Researcher: The target is a Bacteroidota nucleotidyltransferase substrate binding protein of the TIGR01987 family, or possibly one domain of it: MDTRWIQRFNNLNKAISSLSVSLLEDTSNNITLRAGVIQFFEMTFVLAWKTLKDYLNEIGYDEVNSPRSAIKKAFEIGIVDDGHLWLKALEDRNLTAHTYEEETAIEVERLIRESYYPMVLELQKKLEQVRNAEGV

The starting design is an 89-residue minibinder: SNIVTISDEQLEELAQAILELEGQLRQAFLNNDDSDDVFEGFLELLERLFELARIAGNDGIVDEDEVRRTLGDTRAFNARVEAEQAAAQ

Here is the predicted structure of the unmutated complex.
């Protein structure tokens, strides 16, 4: 039986897979595909910080209960290497939530492709190592 | 199935559905309503909407029955999630 953070990690892996497939598309002439890529990243980002929260709670950090606190604690204990990039992703996610503007969406998608997608892949690798250490 | 050339209106409907789904996802997570069923529903609908947009963009066509079904399922899902959140008040 999987623990709570492992169950959430399984869903994170599904979201990362869908994001990965969506990134194969050229969105430059298709506003709907761009919106989809951004939405797949939104799902991935929320599941990432909630997986971090569940893991941190499991290992004794019960006070972690927000995206910012999860990111900060994960950086402090070495689960993520670039806390600034994670906090920037949190900020950019909030920008698209208030209004959908095409110029903003283009820039957010560029950041997803160049920075945030590699960032979530790094977290996925780290959490897989943690899971394997627990299950082996 | 009913394969047709996609119209500008259908493209806008698909984009609007993705944006509406994003708003619902954000509200569900703000309320800590992130059960596996809610997540699976969001992911399934987003994947269906994205696939329709991909085929439309690559081939210029769409299965009209699948568009209607996916848009209807998205609206029903969003209404269900909204009703569940109102009842939890």
């Amino acid at each position: 039986m999987d623990t709570r953070w492992i169950q959430r990690f399984n869903n994170l892996n599904k979201a990362i897979s869908s994001l990965s497939v969506s990134l194969l598309e050229d969105t430059s002439n298709n506003i709907t595909l761009r919106a989809g890529v951004i939405q797949f990243f939104e799902m991935t980002f929320v599941l990432a910080w909630k997986t971090l929260k569940d893991y941190l709670n499991e290992i004794g950090y019960d006070e972690v209960n927000s995206p910012r606190s999860a990111i900060k604690k994960a950086f402090e204990i070495g689960i993520v290497d670039d806390g600034h990039l994670w906090l920037k992703a949190l900020e950019d996610r909030n920008l698209t939530a208030h209004t959908y503007e095409e110029e903003t969406a283009i820039e957010v998608e560029r950041l997803i492709r160049e920075s945030y997608y590699p960032m979530v892949l790094e977290l996925q690798k780290k959490l897989e190592q943690v899971r394997n250490a627990e299950g082996v | 199935s009913n394969i047709v050339t996609i119209s500008d209106e259908q493209l806008e409907e698909l984009a609007q559905a993705i944006l509406e789904l994003e708003g619902q996802l954000r509200q569900a997570f703000l309320n800590n309503d992130d059960s596996d069923d809610v997540f699976e529903g969001f992911l399934e609908l987003l994947e269906r909407l994205f696939e329709l947009a991909r085929i439309a963009g690559n081939d210029g066509i769409v299965d009209e029955d699948e568009v209607r079904r996916t848009l209807g399922d998205t609206r029903a899902f969003n209404a269900r999630v909204e009703a569940e959140q109102a009842a939890a008040q």

Where do they meet?

Modeller: The site is mostly helical. The binder's first helix runs along target T32, A35, Q39, E42 and V46. Its second covers target L33, F40, M43 and L47, with polar links to N11, K14 and S18. Between them, binder D34 forms salt bridges with target R8 and K50. All structures and binding effects here are computed, not measured.

Researcher: With D33L and R69A, is the binder expected to hold the target more firmly?

Modeller: No, about as firmly as before. Binder position 33, in the loop, and position 69, in the third helix, make no lasting target contact before or after. The starting design remains our reference, the best so far.

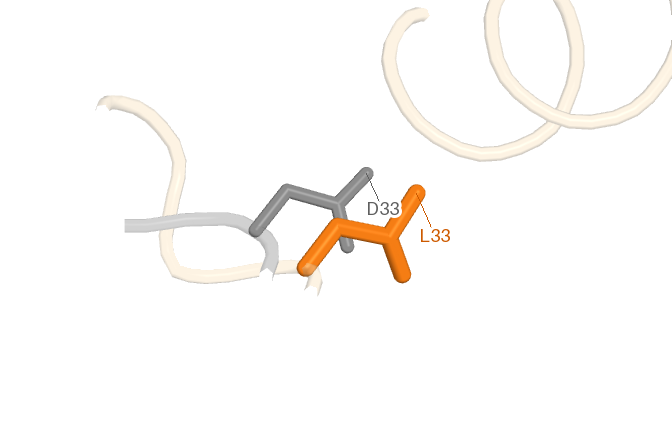
Binder substitution D33L, old side chain gray and new orange; target residues, blue in close-ups, are too distant to appear here. Each close-up shows one of several predicted models, with close polar atoms joined by dashes; the discussion ignores those that don't recur across predictions.

Researcher: Is the variant with I18N and A53E predicted to strengthen or weaken binding?

Modeller: It is predicted to weaken it. In the first helix, binder I18 rests against target A35 and G36, whereas asparagine only grazes T32 and Q39. In the second, binder E53 still meets target T32 but loses alanine's contact with L33 and its backbone hydrogen bond to N30. Binder L11 and A15 also let go of target T32. Polar groups may suit these snug spots poorly, though either substitution could be responsible.

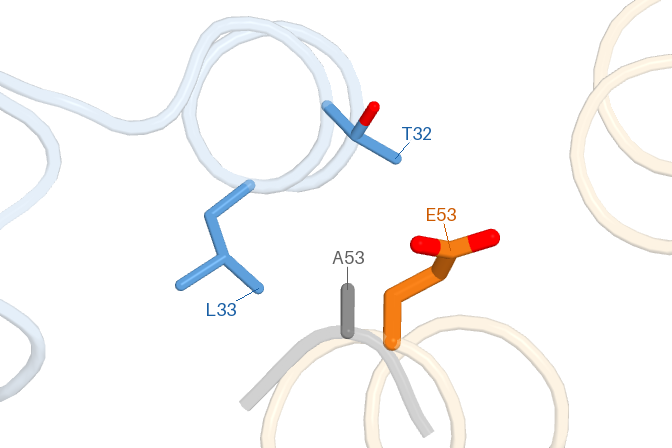
Binder A53E beside target T32 and L33.

Researcher: Is combining F29R, E47L and R54S an upgrade over the reference?

Modeller: No, it's a large predicted downgrade. In the reference, binder F29 lies against target V46, binder E47 hydrogen-bonds to target S18, and binder R54 touches target E25. The variant cannot be placed reliably, so its contacts are unknown. Putting charge on a hydrophobic patch and removing a hydrogen bond are both plausible costs.

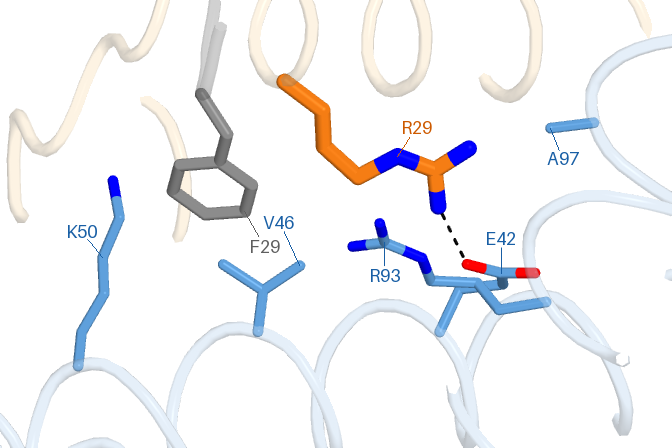
Binder F29R, shown with target E42, V46, K50, R93 and A97.

Researcher: Does R69A alone sacrifice binding strength?

Modeller: No, predicted strength is preserved. Neither side chain engages the target from the third helix. Elsewhere, binder F29 and N32 gain hydrogen bonds to target K50, the former through its backbone, without evident benefit. The reference keeps R69.

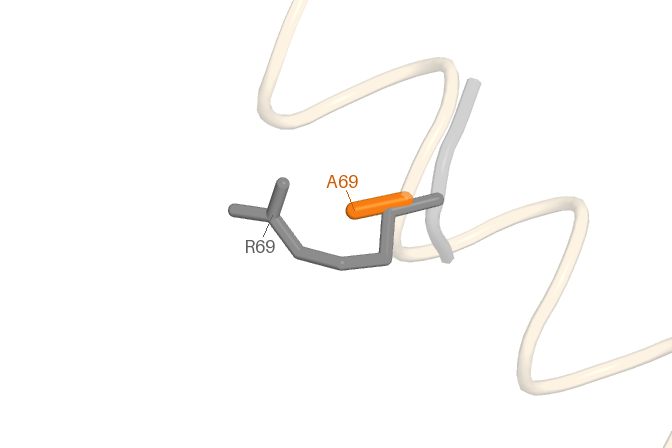
Binder R69A, with no target residue near enough to show.

Researcher: Does the variant with A15R and D33L enhance binding?

Modeller: Yes, it enhances predicted binding. In the first helix, binder A15 touches target T32, and the longer arginine reaches I31 as well, probably using the hydrocarbon part of its side chain. Binder position 33 still has no persistent contact. Since D33L makes little difference alongside R69A, A15R is the likelier contributor, although it is not tested alone. Both enter the reference.

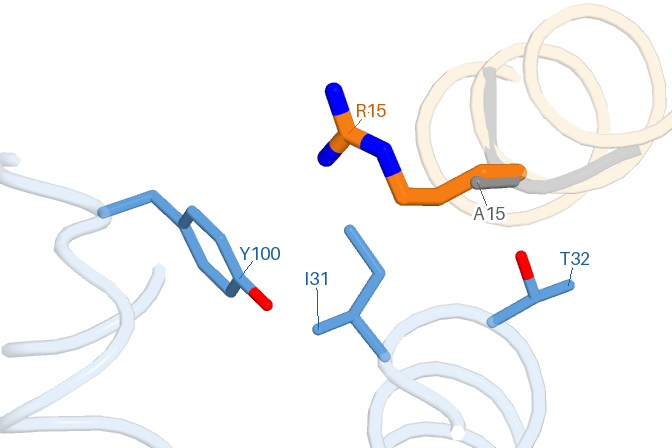
Binder A15R near target I31, T32 and Y100.

Researcher: Would L46F with E47Q give a firmer hold?

Modeller: No, the modelled hold is much the same. Both sit in the second helix. Binder F46 covers target Q39, F40 and M43 just as leucine does, and binder Q47 retains the hydrogen bond to target S18, suggesting that this bond needs no charge. Neither is carried forward.

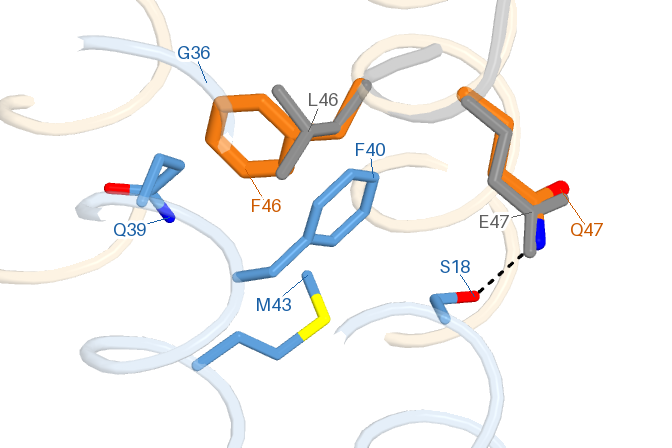
Binder L46F and E47Q with target S18, G36, Q39, F40 and M43.

Researcher: Should we expect L25V to strengthen or weaken binding?

Modeller: Neither; predicted binding stays about level. Binder L25, in the first helix, leans on target M43, which the shorter valine hardly reaches. Binder L43 also loses touch with that methionine. Some slack seems tolerable here, and the reference stands.

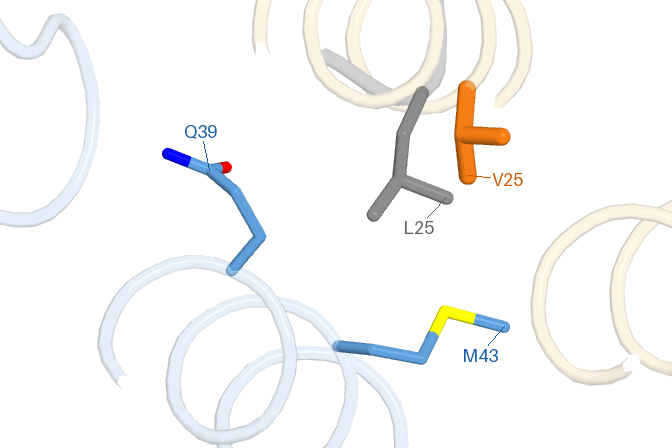
Binder L25V beside target Q39 and M43.

Researcher: Is the variant with L21D, L43F and F50L an upgrade?

Modeller: No, it's a steep downgrade in computed binding. In the reference, binder L21 skims target Q39, binder L43 sits against target K14, F40 and M43, and binder F50 nestles among target S22, E25, L33, G36, V37 and F40. No trustworthy bound arrangement emerges for the variant, so contacts cannot show which substitution matters.

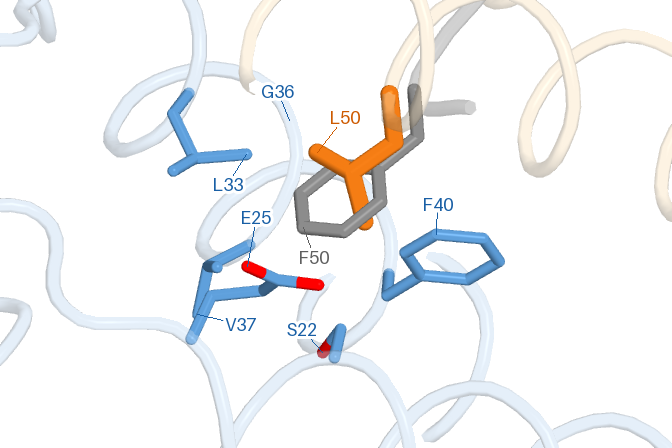
Binder F50L from the combined variant, with target S22, E25, L33, G36, V37 and F40.

Researcher: Does F50L by itself sacrifice strength?

Modeller: Yes, a great deal of predicted strength is lost. From the second helix, leucine still reaches target S22, L33, G36 and F40, but no longer E25 or V37. Binder R26 also loses its hydrogen bond to the backbone of target R93. Hydrophobicity alone seems insufficient: this pocket apparently needs the broad aromatic ring. That could also account for the preceding result, without clearing the other substitutions there. F50 stays.

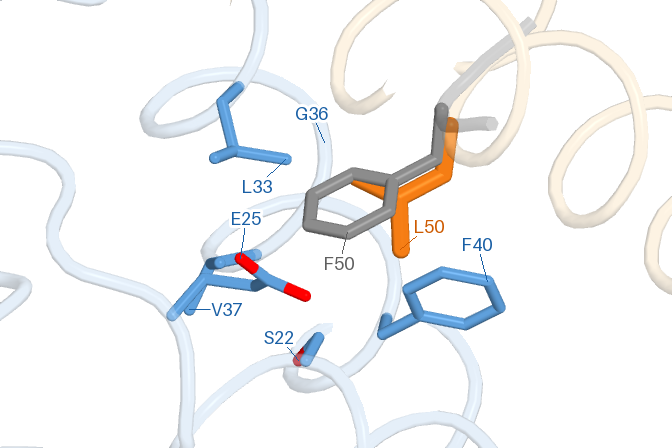
Binder F50L alone, among target S22, E25, L33, G36, V37 and F40.

Researcher: Does pairing I18V with L43F enhance binding?

Modeller: No, it sharply reduces predicted binding. Binder V18 keeps target A35 but gives up isoleucine's contacts with G36 and Q39. Binder F43 stays on target M43 while trading K14 and F40 for A15 and L47. One side chain may be too short or the other too bulky, but their effects cannot be separated. Both are dropped.

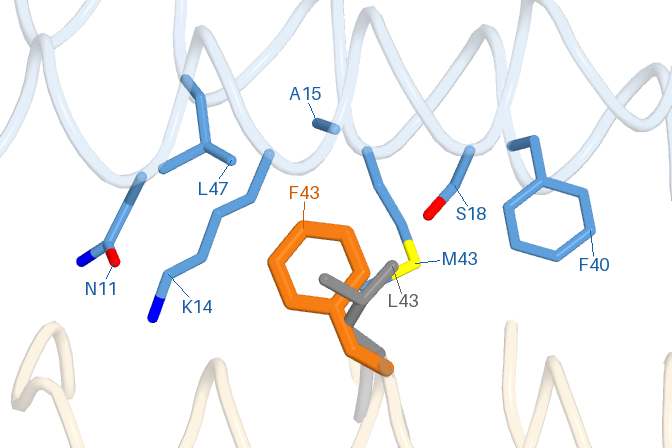
Binder L43F with target N11, K14, A15, S18, F40, M43 and L47.

Researcher: With E22Y, would the binder grip more firmly?

Modeller: Yes, more firmly, according to the prediction. Binder E22, in the first helix, touches target Q39 and sits close to the similarly negative E42. Tyrosine instead lies over target A35 and G36 and hydrogen-bonds to the backbone of T32. Its neighbours adjust: binder I18 leaves that patch, binder R15 leaves target I31, and binder L19 meets target T32. Relief of repulsion, ring packing and the new bond may all help. This becomes the reference.

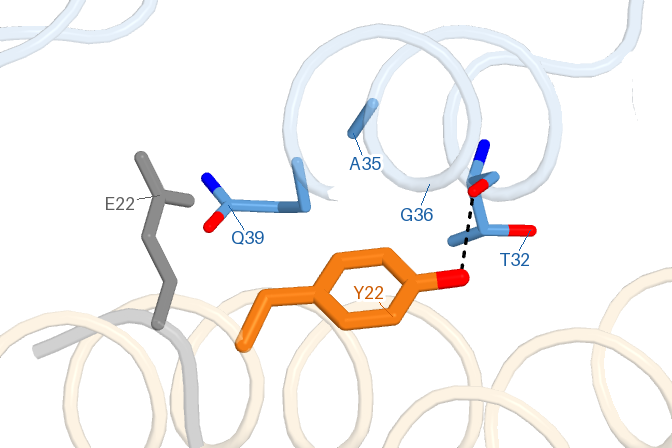
Binder E22Y, with the old binder overlaid on the new pose, beside target T32, A35, G36 and Q39.

Researcher: Is R15K predicted to strengthen or weaken binding?

Modeller: Neither; computed binding hardly moves. Lysine rests on target T32 as arginine does, so either long side chain seems adequate. The reference retains R15.

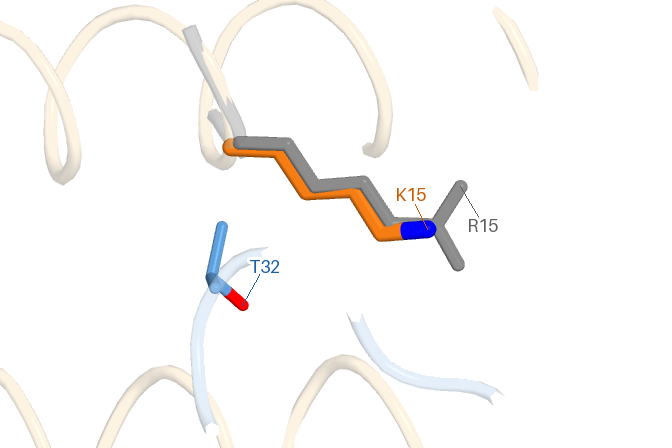
Binder R15K next to target T32.

Researcher: Are F42V, E44S and N78A together an upgrade?

Modeller: Yes, they're a predicted upgrade. In the second helix, binder F42 only brushes target M43, while the smaller valine settles against it, perhaps fitting more easily. Binder positions 44 and 78, in the second and third helices, have no stable target contact either way. The contacts leave the source of the gain uncertain, and all three join the reference.

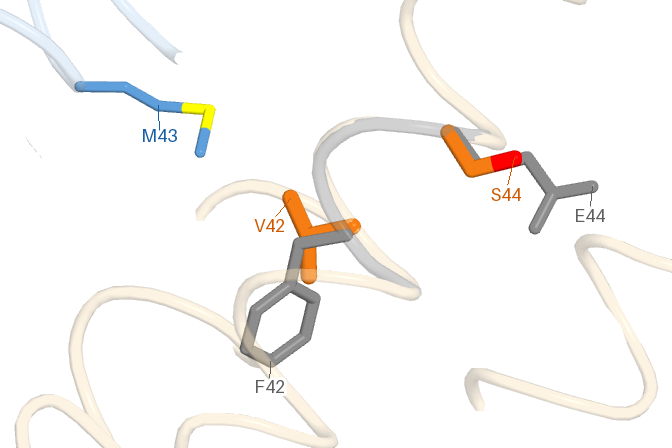
Binder F42V and E44S with target M43.

Researcher: Do E40D and E47Q cost binding strength?

Modeller: No, expected strength holds. In the second helix, binder D40 keeps the salt bridge to target K14 despite being shorter, and binder Q47 again hydrogen-bonds to target S18. Preserving those interactions probably explains the tie. The reference is unchanged.

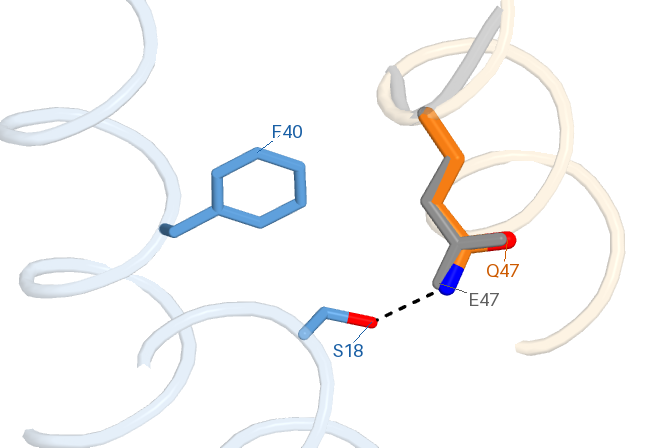
Binder E47Q beside target S18 and F40.

Researcher: Does the variant with L30F and R54A enhance binding?

Modeller: No, predicted binding is essentially unaltered. Binder L30, in the first helix, is only marginally in reach of target E42, V46 and R93, while phenylalanine makes fuller contact with V46. Binder A54 touches target E25 as arginine does. Binder D34 loses a salt bridge to target R4, so gains and losses may cancel. Neither substitution is kept.

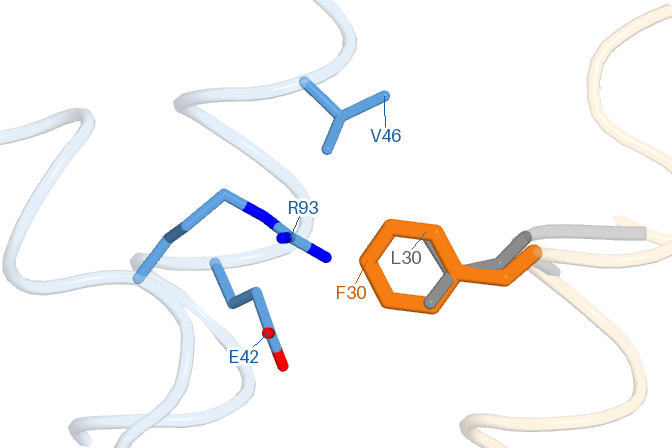
Binder L30F near target E42, V46 and R93.

Researcher: Would G57A make the hold firmer?

Modeller: No, it is modelled as about equally firm. At this second-helix position, glycine and alanine both just skim target N30, so the added methyl seems to offer little. The reference keeps glycine.

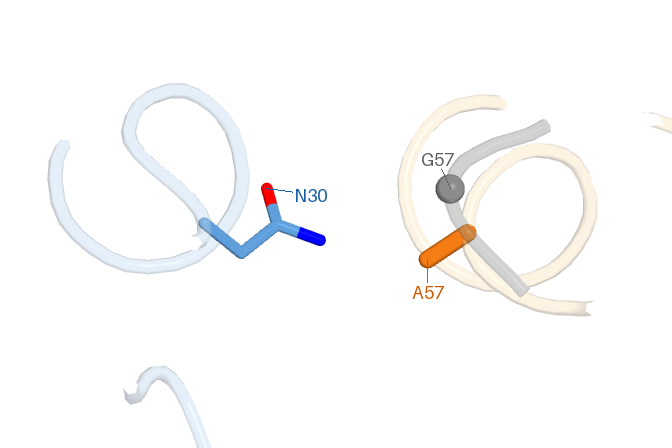
Binder G57A near target N30.

Researcher: Which design is best overall?

Modeller: The one carrying A15R, E22Y, D33L, F42V, E44S and N78A, which is predicted to bind far better than the start, with a confidently modelled interface: SNIVTISDEQLEELRQAILELYGQLRQAFLNNLDSDDVFEGVLSLLERLFELARIAGNDGIVDEDEVRRTLGDTRAFAARVEAEQAAAQ

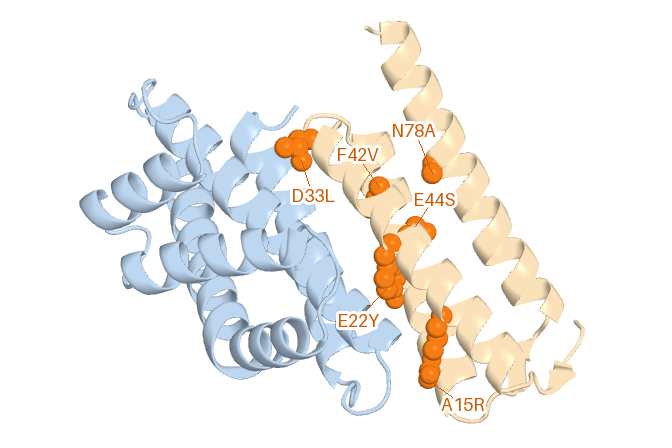
The whole final complex, target pale blue and binder pale orange, with side chains that differ from the start as orange spheres.

Researcher: What does this target want from a binder?

Modeller: The predictions favor a closely fitted hydrophobic centre. The clearest preferences are phenylalanine at binder position 50, in the pocket by target V37 and F40, and tyrosine at binder position 22, covering target A35 and G36 while bonding to the T32 backbone. Binder F29, F39, V42, L43 and L46 cover the strip formed by target F40, M43, V46 and L47, and a long arginine or lysine at binder position 15 suits target T32.

Around that centre, the favored design has acids at binder positions 34 and 40, facing target R4, R8 and K14. Binder R26 pairs with target E42, and glutamate or glutamine at binder position 47 bonds to target S18.

The predictions argue against shrinking binder F50 to leucine or leaving an acid at binder position 22, near target E42. More tentatively, because the evidence comes from combined substitutions, they discourage a smaller or polar residue at binder position 18, extra bulk at 43, and charge at 29 or 53.